Tuning a minibinder against a polymer-forming cytoskeletal protein

The target is a polymer-forming cytoskeletal protein from the FCB group of bacteria.

Target sequence: MARRSIHPYRGRPATSSGDRRVVALSAESIHAESATVIGQGSSMVGTLEVGHIVHVEGSFRGTLRTPARLDVGEEGLVEAERLEVGEAIVRGRVSGHLQATRTIHFTATAAFRGSVHTPRLVIEEGARLDVTDAPEEEAVTEDEAPAG

Starting binder sequence: SSAREFLRRLRELPPDGEESLPAVDRQDLINEAVRELERMRREGIRLRVELDAERNRATLIMERPDGRRYEGTAVREGDRWRLRKRRLPAR

This is the structural model for those sequences.
Amino acid sequence: MARRSIHPYRGRPATSSGDRRVVALSAESIHAESATVIGQGSSMVGTLEVGHIVHVEGSFRGTLRTPARLDVGEEGLVEAERLEVGEAIVRGRVSGHLQATRTIHFTATAAFRGSVHTPRLVIEEGARLDVTDAPEEEAVTEDEAPAG
Amino acid sequence: SSAREFLRRLRELPPDGEESLPAVDRQDLINEAVRELERMRREGIRLRVELDAERNRATLIMERPDGRRYEGTAVREGDRWRLRKRRLPAR
Repeated sequence: MARRSIHPYRGRPATSSGDRRVVALSAESIHAESATVIGQGSSMVGTLEVGHIVHVEGSFRGTLRTPARLDVGEEGLVEAERLEVGEAIVRGRVSGHLQATRTIHFTATAAFRGSVHTPRLVIEEGARLDVTDAPEEEAVTEDEAPAG
Repeated sequence: SSAREFLRRLRELPPDGEESLPAVDRQDLINEAVRELERMRREGIRLRVELDAERNRATLIMERPDGRRYEGTAVREGDRWRLRKRRLPAR
């Protein structure tokens, strides 16, 4: 009975033929989709508008829009006037107005300053939130001047 | 605000208690929840919060400094929120 002392994949004689067939990919394999990664030690300033996941392990300043997920790592820093995302997972530092169409999740290491707008909010113990007054952008001014 | 009163009533609910309160605006509830969380943190209470407007549900897991844990649940039924608090086993 062969046990774990032998890995089945360790160079077992794969008598390779020239007929190397393409292995059918699973559904999870086709989700190896695009992602934007601002790596540790990198800094980006500007407007980022993408349709896929954004990982911030370094520094971003500006405006960010994605219908997908924003992941801010423990070393990540995001300073934005406005973040419009599908969902957000925050482990690092974020400041600004964070707006999600689905979920904002502040993990235990998160530090946030600003305002939030989301249908679903999850806050883990340990997260530090410093909520400031939201900007007055939602104010619908009923400025219906009478005809006069 | 009615959101502040909603959270105060949830905090004051005795274990295994129930209470029915008027519905509050979703964003107001989020804003007041964040402020209340900071107050409770200063009291040494560890919190996990889940507010889900689409499912008309809010859940608050509270752990006191002595390790006792409670779950506060609010579920919207029509124009009212039904609040319930239960004791949880230790972790």

Every structure and binding outcome here is a prediction drawn from a modelled interface, not a measurement.

What happens on mutating the binder's arginine 26 to tryptophan, at a spot in helix 2 that only grazes the target's Pro119?

Result: The modelled interaction gets much stronger, and this variant becomes the parent, the design on which further mutations are made. Trp26 rests against Pro119 and hydrogen bonds to its backbone, which probably explains the gain, since aromatic rings stack well on proline. Elsewhere, target Glu125 gains a salt bridge with binder Arg91 and loses a backbone hydrogen bond with binder Leu47.

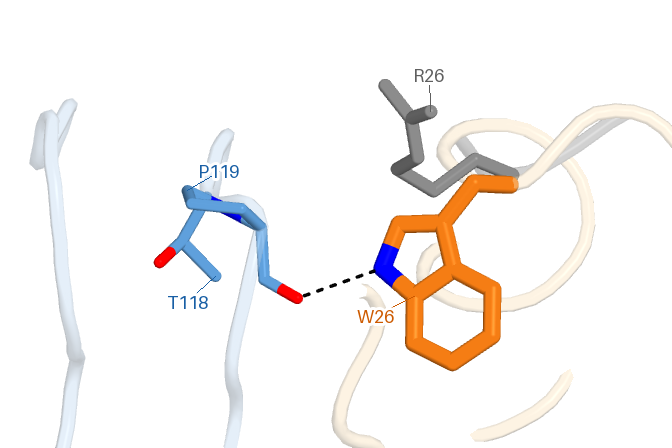
Arginine 26 to tryptophan beside target Thr118 and Pro119, with the old side chain gray, the new one orange and target residues blue. Each close-up shows one of several predicted models, with close polar atoms joined by dashes; the text follows the consensus of the predictions, so the two can differ.

How does the binder respond to changing isoleucine 30 to methionine together with leucine 51 to lysine? Ile30, in helix 2, lies against target Thr118, while Leu51, in strand 2, pairs its backbone with target Leu121.

Result: Computed binding drops sharply, and the parent stays. The variant cannot be placed reliably on the target, so no contacts explain the loss. A charge beside nonpolar Leu121 may be costly, but either mutation could be responsible.

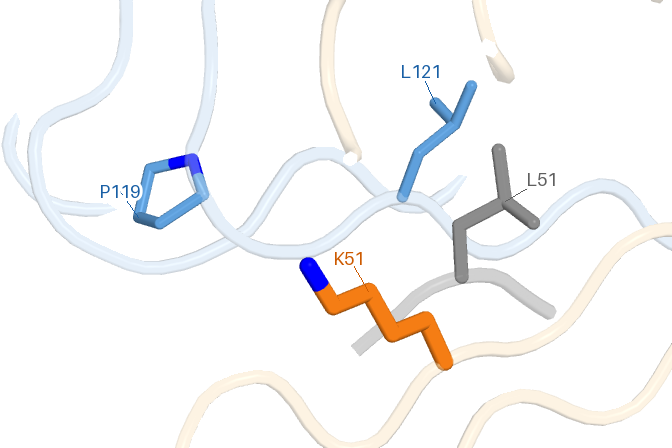
Leucine 51 to lysine, overlaid on the parent's pose near target Pro119 and Leu121.

In strand 2, binder Glu50 forms a salt bridge with target Arg120 and touches Val122. What follows from changing glutamate 50 to lysine?

Result: The variant ranks far lower and is dropped. Lys50 still reaches Val122, but it puts a positive charge near Arg120, likely turning attraction into repulsion.

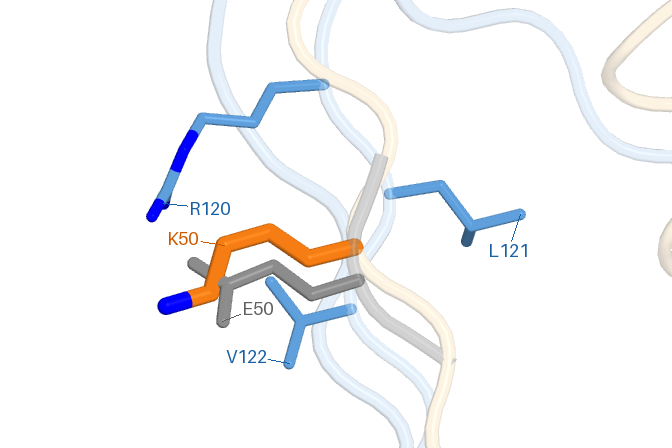
Glutamate 50 to lysine, with target Arg120, Leu121 and Val122.

On the same strand, binder Asp52 lies against target Arg120 and makes another salt bridge to it. What does mutating aspartate 52 to tyrosine do?

Result: The modelled interface deteriorates greatly, so the parent stands. Tyr52 touches Arg120 without pairing with its charge. Binder Glu50 also lets go of Arg120 and Val122, and binder Arg46 stops resting on target Glu125. Losing both bridges to Arg120 is the likely cost.

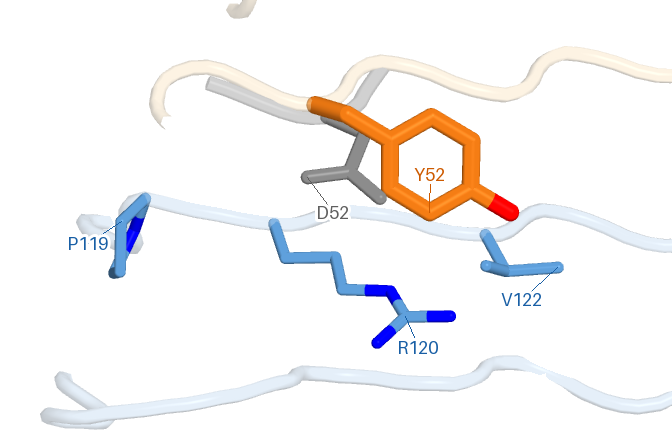
Aspartate 52 to tyrosine, with target Pro119, Arg120 and Val122.

What if both binder partners of target Arg120 change at once, glutamate 50 to arginine and aspartate 52 to methionine?

Result: This variant is predicted to bind far worse and is set aside. It has no dependable bound arrangement to inspect, though removing both acids and adding a positive charge plausibly makes the strand a poor match for Arg120.

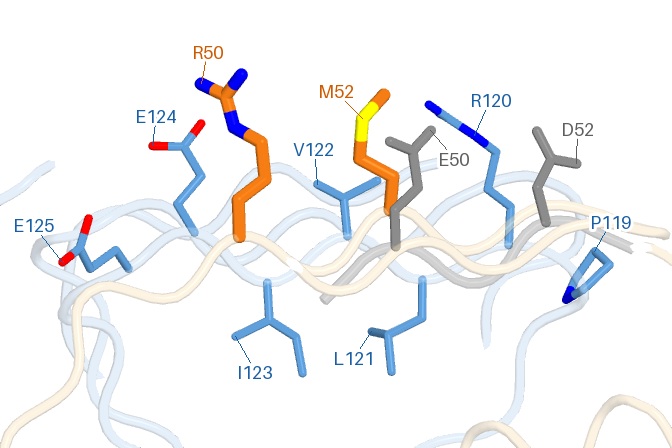
Glutamate 50 to arginine and aspartate 52 to methionine, overlaid on the parent's pose along target Pro119 through Glu125.

How does glutamate 50 to tryptophan fare, putting a large neutral ring where the binder meets target Arg120 and Val122?

Result: Computed binding goes down, and Glu50 is retained. Trp50 lies against both target residues, but that contact apparently cannot replace the salt bridge. Binder Glu63 is also no longer near the like charge of target Glu125, which does not rescue the variant.

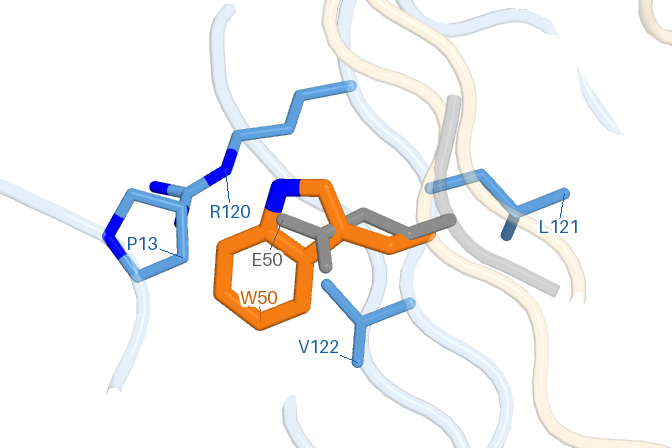
Glutamate 50 to tryptophan near target Arg120 and Val122, with the parent overlaid on the variant's pose.

Binder Trp26 holds target Pro119, and binder Glu50 engages target Arg120 and Val122. What comes of changing tryptophan 26 to aspartate and glutamate 50 to serine?

Result: The modelled interaction gets much weaker, and neither mutation is kept. Asp26 has no lasting target contact, and Ser50 only brushes target Leu121 and Val122. Both losses probably matter, though their shares cannot be separated.

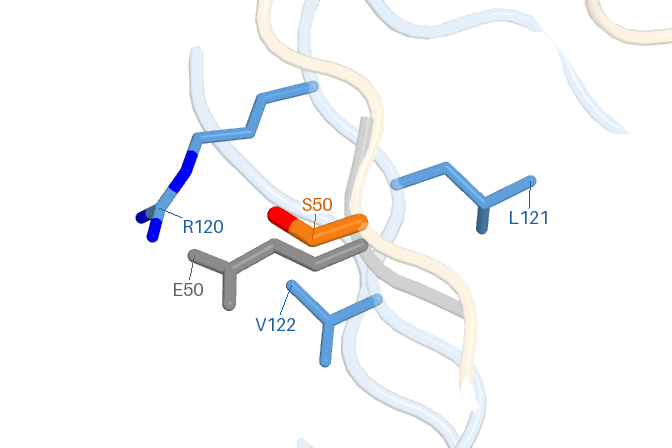
Glutamate 50 to serine, with target Arg120, Leu121 and Val122.

What about glutamine 27 to alanine with leucine 47 to alanine? In helix 2, binder Gln27 hydrogen bonds to the backbone of target Val116 and touches His117. In strand 2, binder Leu47 skims target Ile123, Glu124 and Glu125.

Result: Computed binding is about unchanged, and the parent stays. The binder shifts, leaving Ala27 grazing target Ala134 and the Ala47 backbone hydrogen bonded to Glu125. Other contacts trade places: for example, binder Leu37 and Arg41 meet Glu125, while binder Val34 leaves target Val131. The gains may offset the losses.

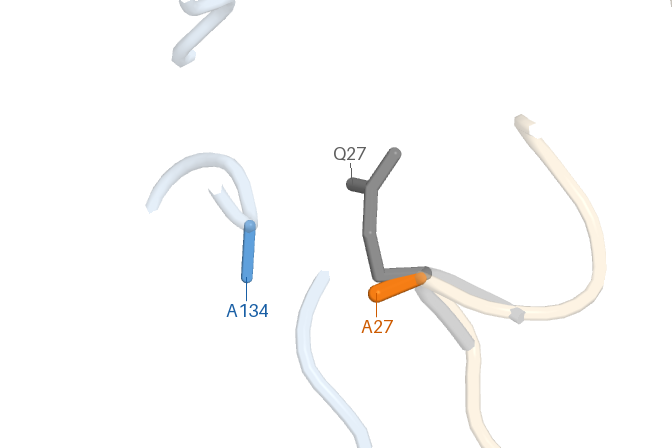
Glutamine 27 to alanine near target Ala134, with the parent overlaid on the variant's pose.

In the loop after strand 2, binder Ala53 touches target Pro119 and shares a backbone hydrogen bond with it. What is the effect of alanine 53 to glycine?

Result: The variant ranks about level with the parent and is not adopted. Gly53 loses the packing but keeps the hydrogen bond, suggesting that the methyl group adds little.

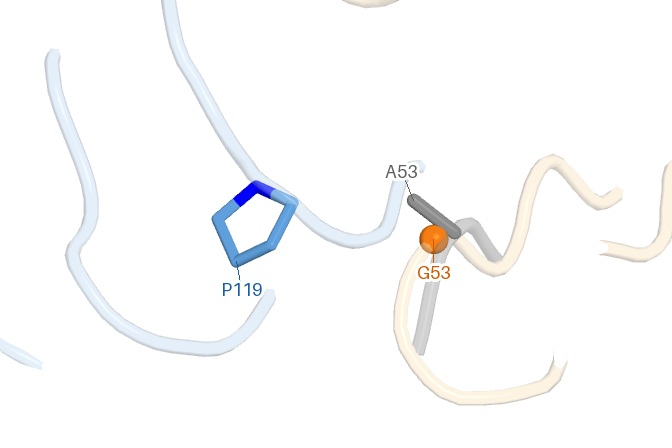
Alanine 53 to glycine, beside target Pro119.

Binder Arg48, in strand 2, leans on target Glu124. Where does arginine 48 to tryptophan leave the design?

Result: It ranks lower, so Arg48 remains. Trp48 touches target Val122 as well as Glu124, and binder Leu47 regains its backbone bond to target Glu125. Despite the added contact, a positive side chain probably suits this acidic stretch better.

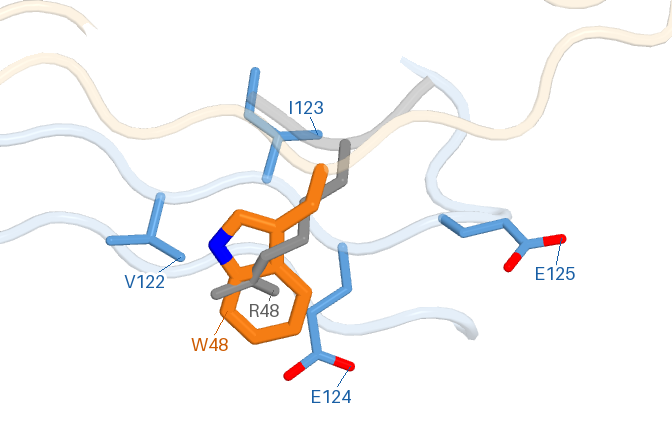
Arginine 48 to tryptophan, along target Val122 through Glu125.

What happens with leucine 51 to isoleucine plus alanine 53 to arginine? These binder residues make backbone hydrogen bonds to target Leu121 and Pro119, respectively, and Ala53 also rests on that proline.

Result: The modelled interface is about as good as before, and the parent is retained. Both bonds persist, Arg53 touches Pro119, and binder Leu47 recovers its backbone bond to target Glu125. Pairing through the backbone likely leaves some freedom in the side chains.

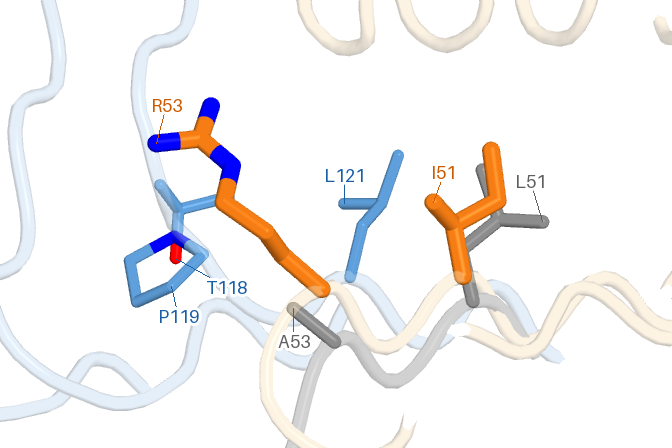
Leucine 51 to isoleucine and alanine 53 to arginine, with target Thr118, Pro119 and Leu121.

Binder Gln27 contacts target Val116 and His117, while binder Asp52 bridges to target Arg120. How do glutamine 27 to proline and aspartate 52 to glutamate perform together?

Result: The variant is predicted to bind much worse and is discarded. Glu52 preserves the salt bridge and binder Leu47 regains its bond to target Glu125, but Pro27 only grazes His117. Proline may distort helix 2, although the longer acid at position 52 could also contribute.

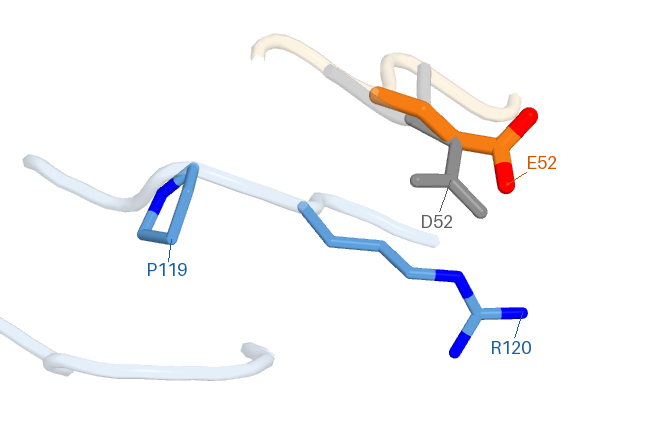
Aspartate 52 to glutamate, with target Pro119 and Arg120.

What does isoleucine 30 to tyrosine bring, where the binder's helix 2 meets target Thr118?

Result: The modelled interaction gets weaker, and Ile30 stays. Tyr30 touches target Thr118, Pro119 and Leu121 and hydrogen bonds to the backbones of the first two. These richer contacts do not explain the decline; the ring may simply be too bulky.

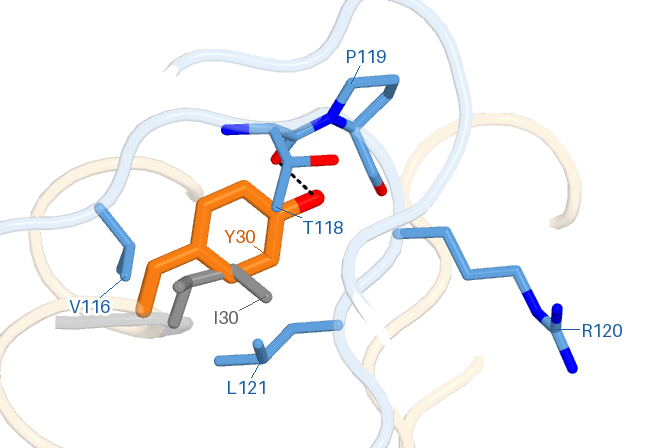
Isoleucine 30 to tyrosine, with target Thr118, Pro119 and Leu121.

Binder Leu47 makes only glancing contact with target Ile123 through Glu125, and binder Ala90, in a loop near the chain's end, has no persistent contact. What results from leucine 47 to asparagine with alanine 90 to proline?

Result: Computed binding goes up, and both mutations pass into the new parent. Asn47 is as loosely engaged as the leucine, Pro90 finds no lasting partner, and binder Val49 loses its packing against target Ile123. The contacts leave the gain unexplained, and neither mutation can be credited alone.

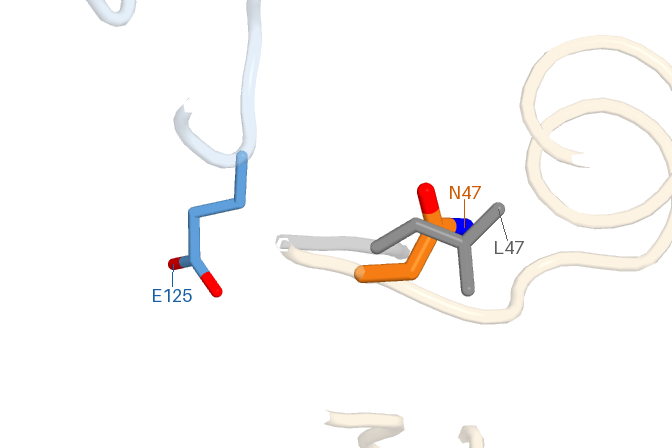
Leucine 47 to asparagine, near target Glu125.

In this parent, binder Glu50 still bridges to target Arg120 and touches Val122. How does glutamate 50 to tryptophan fare in this setting?

Result: The modelled interface deteriorates sharply, and the mutation is rejected. Trp50 keeps only the Val122 contact, and binder Arg48 loses a salt bridge that it makes with target Glu124 in this parent. Giving up two charge pairs probably accounts for the fall.

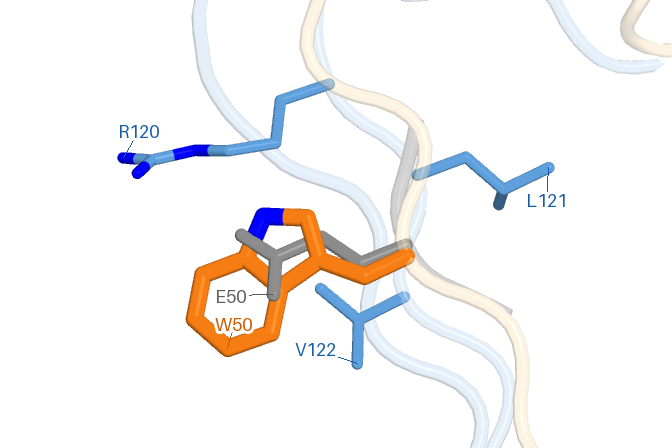
Glutamate 50 to tryptophan, with target Arg120, Leu121 and Val122.

Binder Leu37, in helix 2, sits against target Ile123. What follows from mutating leucine 37 to arginine?

Result: The modelled interface improves, making this variant the parent. Arg37 keeps the Ile123 contact and adds hydrogen bonds to the backbones of target Glu124 and Ala127, while binder Val49 settles against Ile123 again. Arginine's hydrocarbon stem seems to stand in for leucine while its polar tip reaches the target's loop.

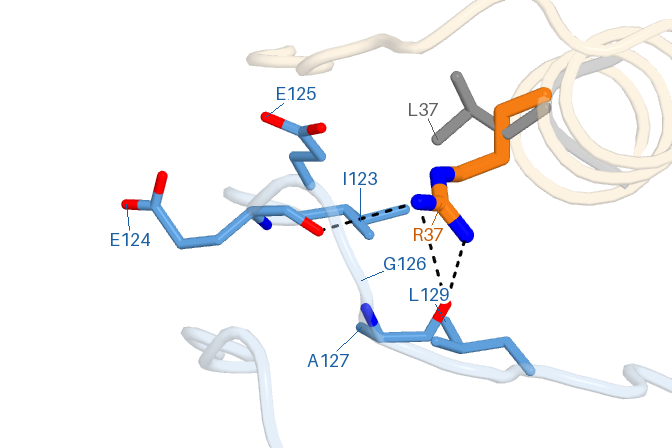
Leucine 37 to arginine, with target Ile123, Glu124 and Ala127.

In strand 2, binder Val49 both touches target Ile123 and pairs with its backbone. What does valine 49 to tryptophan do?

Result: The variant is predicted to bind worse, so valine is kept. Trp49 preserves both interactions, while binder Gln27 and Arg37 gain packing with target His117 and Ala127, respectively. The contacts offer no clear cause, though compact valine may fit the strand better.

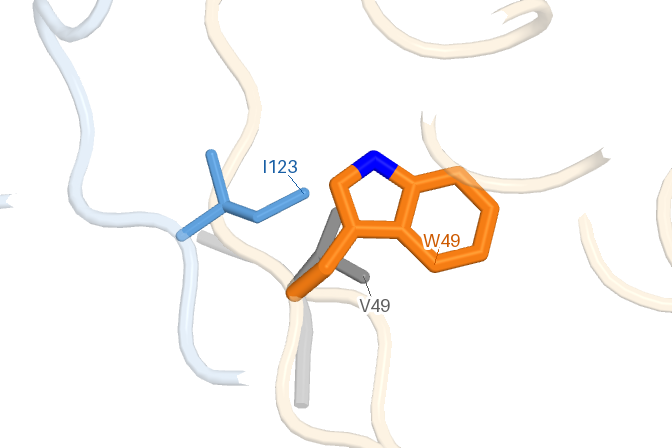
Valine 49 to tryptophan, beside target Ile123.

Binder Arg41, in helix 2, lies against the similarly charged target Arg128. What is the effect of arginine 41 to glutamine?

Result: Computed binding holds roughly steady, and the parent stays. Gln41 only brushes target Gly126 and Ala127, so relief from repulsion may be balanced by lost packing.

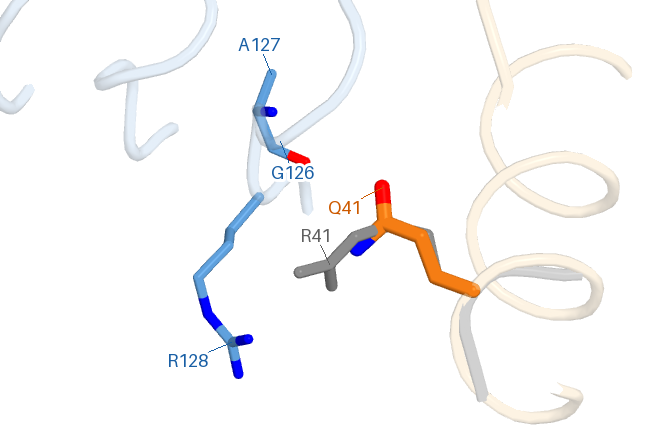
Arginine 41 to glutamine, with target Gly126, Ala127 and Arg128.

The best design overall carries arginine 26 to tryptophan, leucine 37 to arginine, leucine 47 to asparagine and alanine 90 to proline. It is predicted to bind far better than the starting binder, and its interface is modelled with confidence.

Final binder sequence: SSAREFLRRLRELPPDGEESLPAVDWQDLINEAVRERERMRREGIRNRVELDAERNRATLIMERPDGRRYEGTAVREGDRWRLRKRRLPPR

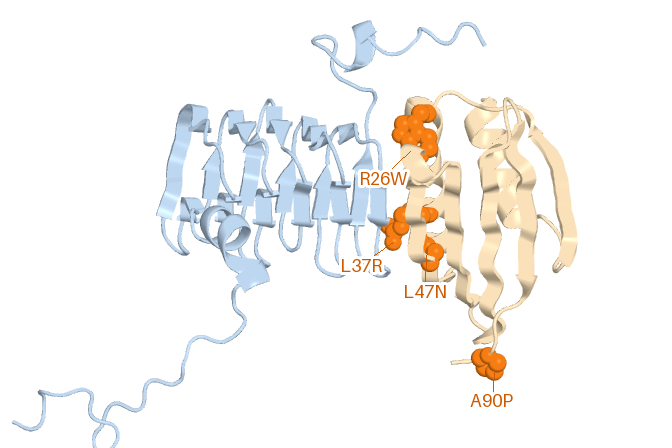
The final complex, with the target pale blue, the binder pale orange and side chains that differ from the start as orange spheres.

The predictions favor a binder that pairs its backbone with the target's, through binder positions 49, 51 and 53 opposite target Ile123, Leu121 and Pro119. Valine suits position 49, leucine or isoleucine serves at 51, and 53 tolerates varied side chains. Charges along this strand are best matched: binder Glu50 and Asp52 face target Arg120, while binder Arg46 and Arg48 face target Glu125 and Glu124.

On the binder's helix 2, the predictions favor tryptophan at 26 to cover target Pro119 and bond to the nearby backbone, at Thr118 in the final model. Arginine at 37 combines packing on target Ile123 with hydrogen bonds to the adjoining loop. Between them, the binder's modest nonpolar Ile30 and Val34 meet target Leu121, Leu129 and Val131. Binder Asn47 and Pro90 are favored as a pair, for reasons the contacts do not reveal.

The predictions argue against removing either acid facing target Arg120, or placing a positive charge at binder position 50. They also disfavor large aromatic rings at binder positions 30, 48, 49, 50 and 52, even when those add contacts. Proline at 27 and lysine at 51 are suspect too, though each appears only alongside another mutation.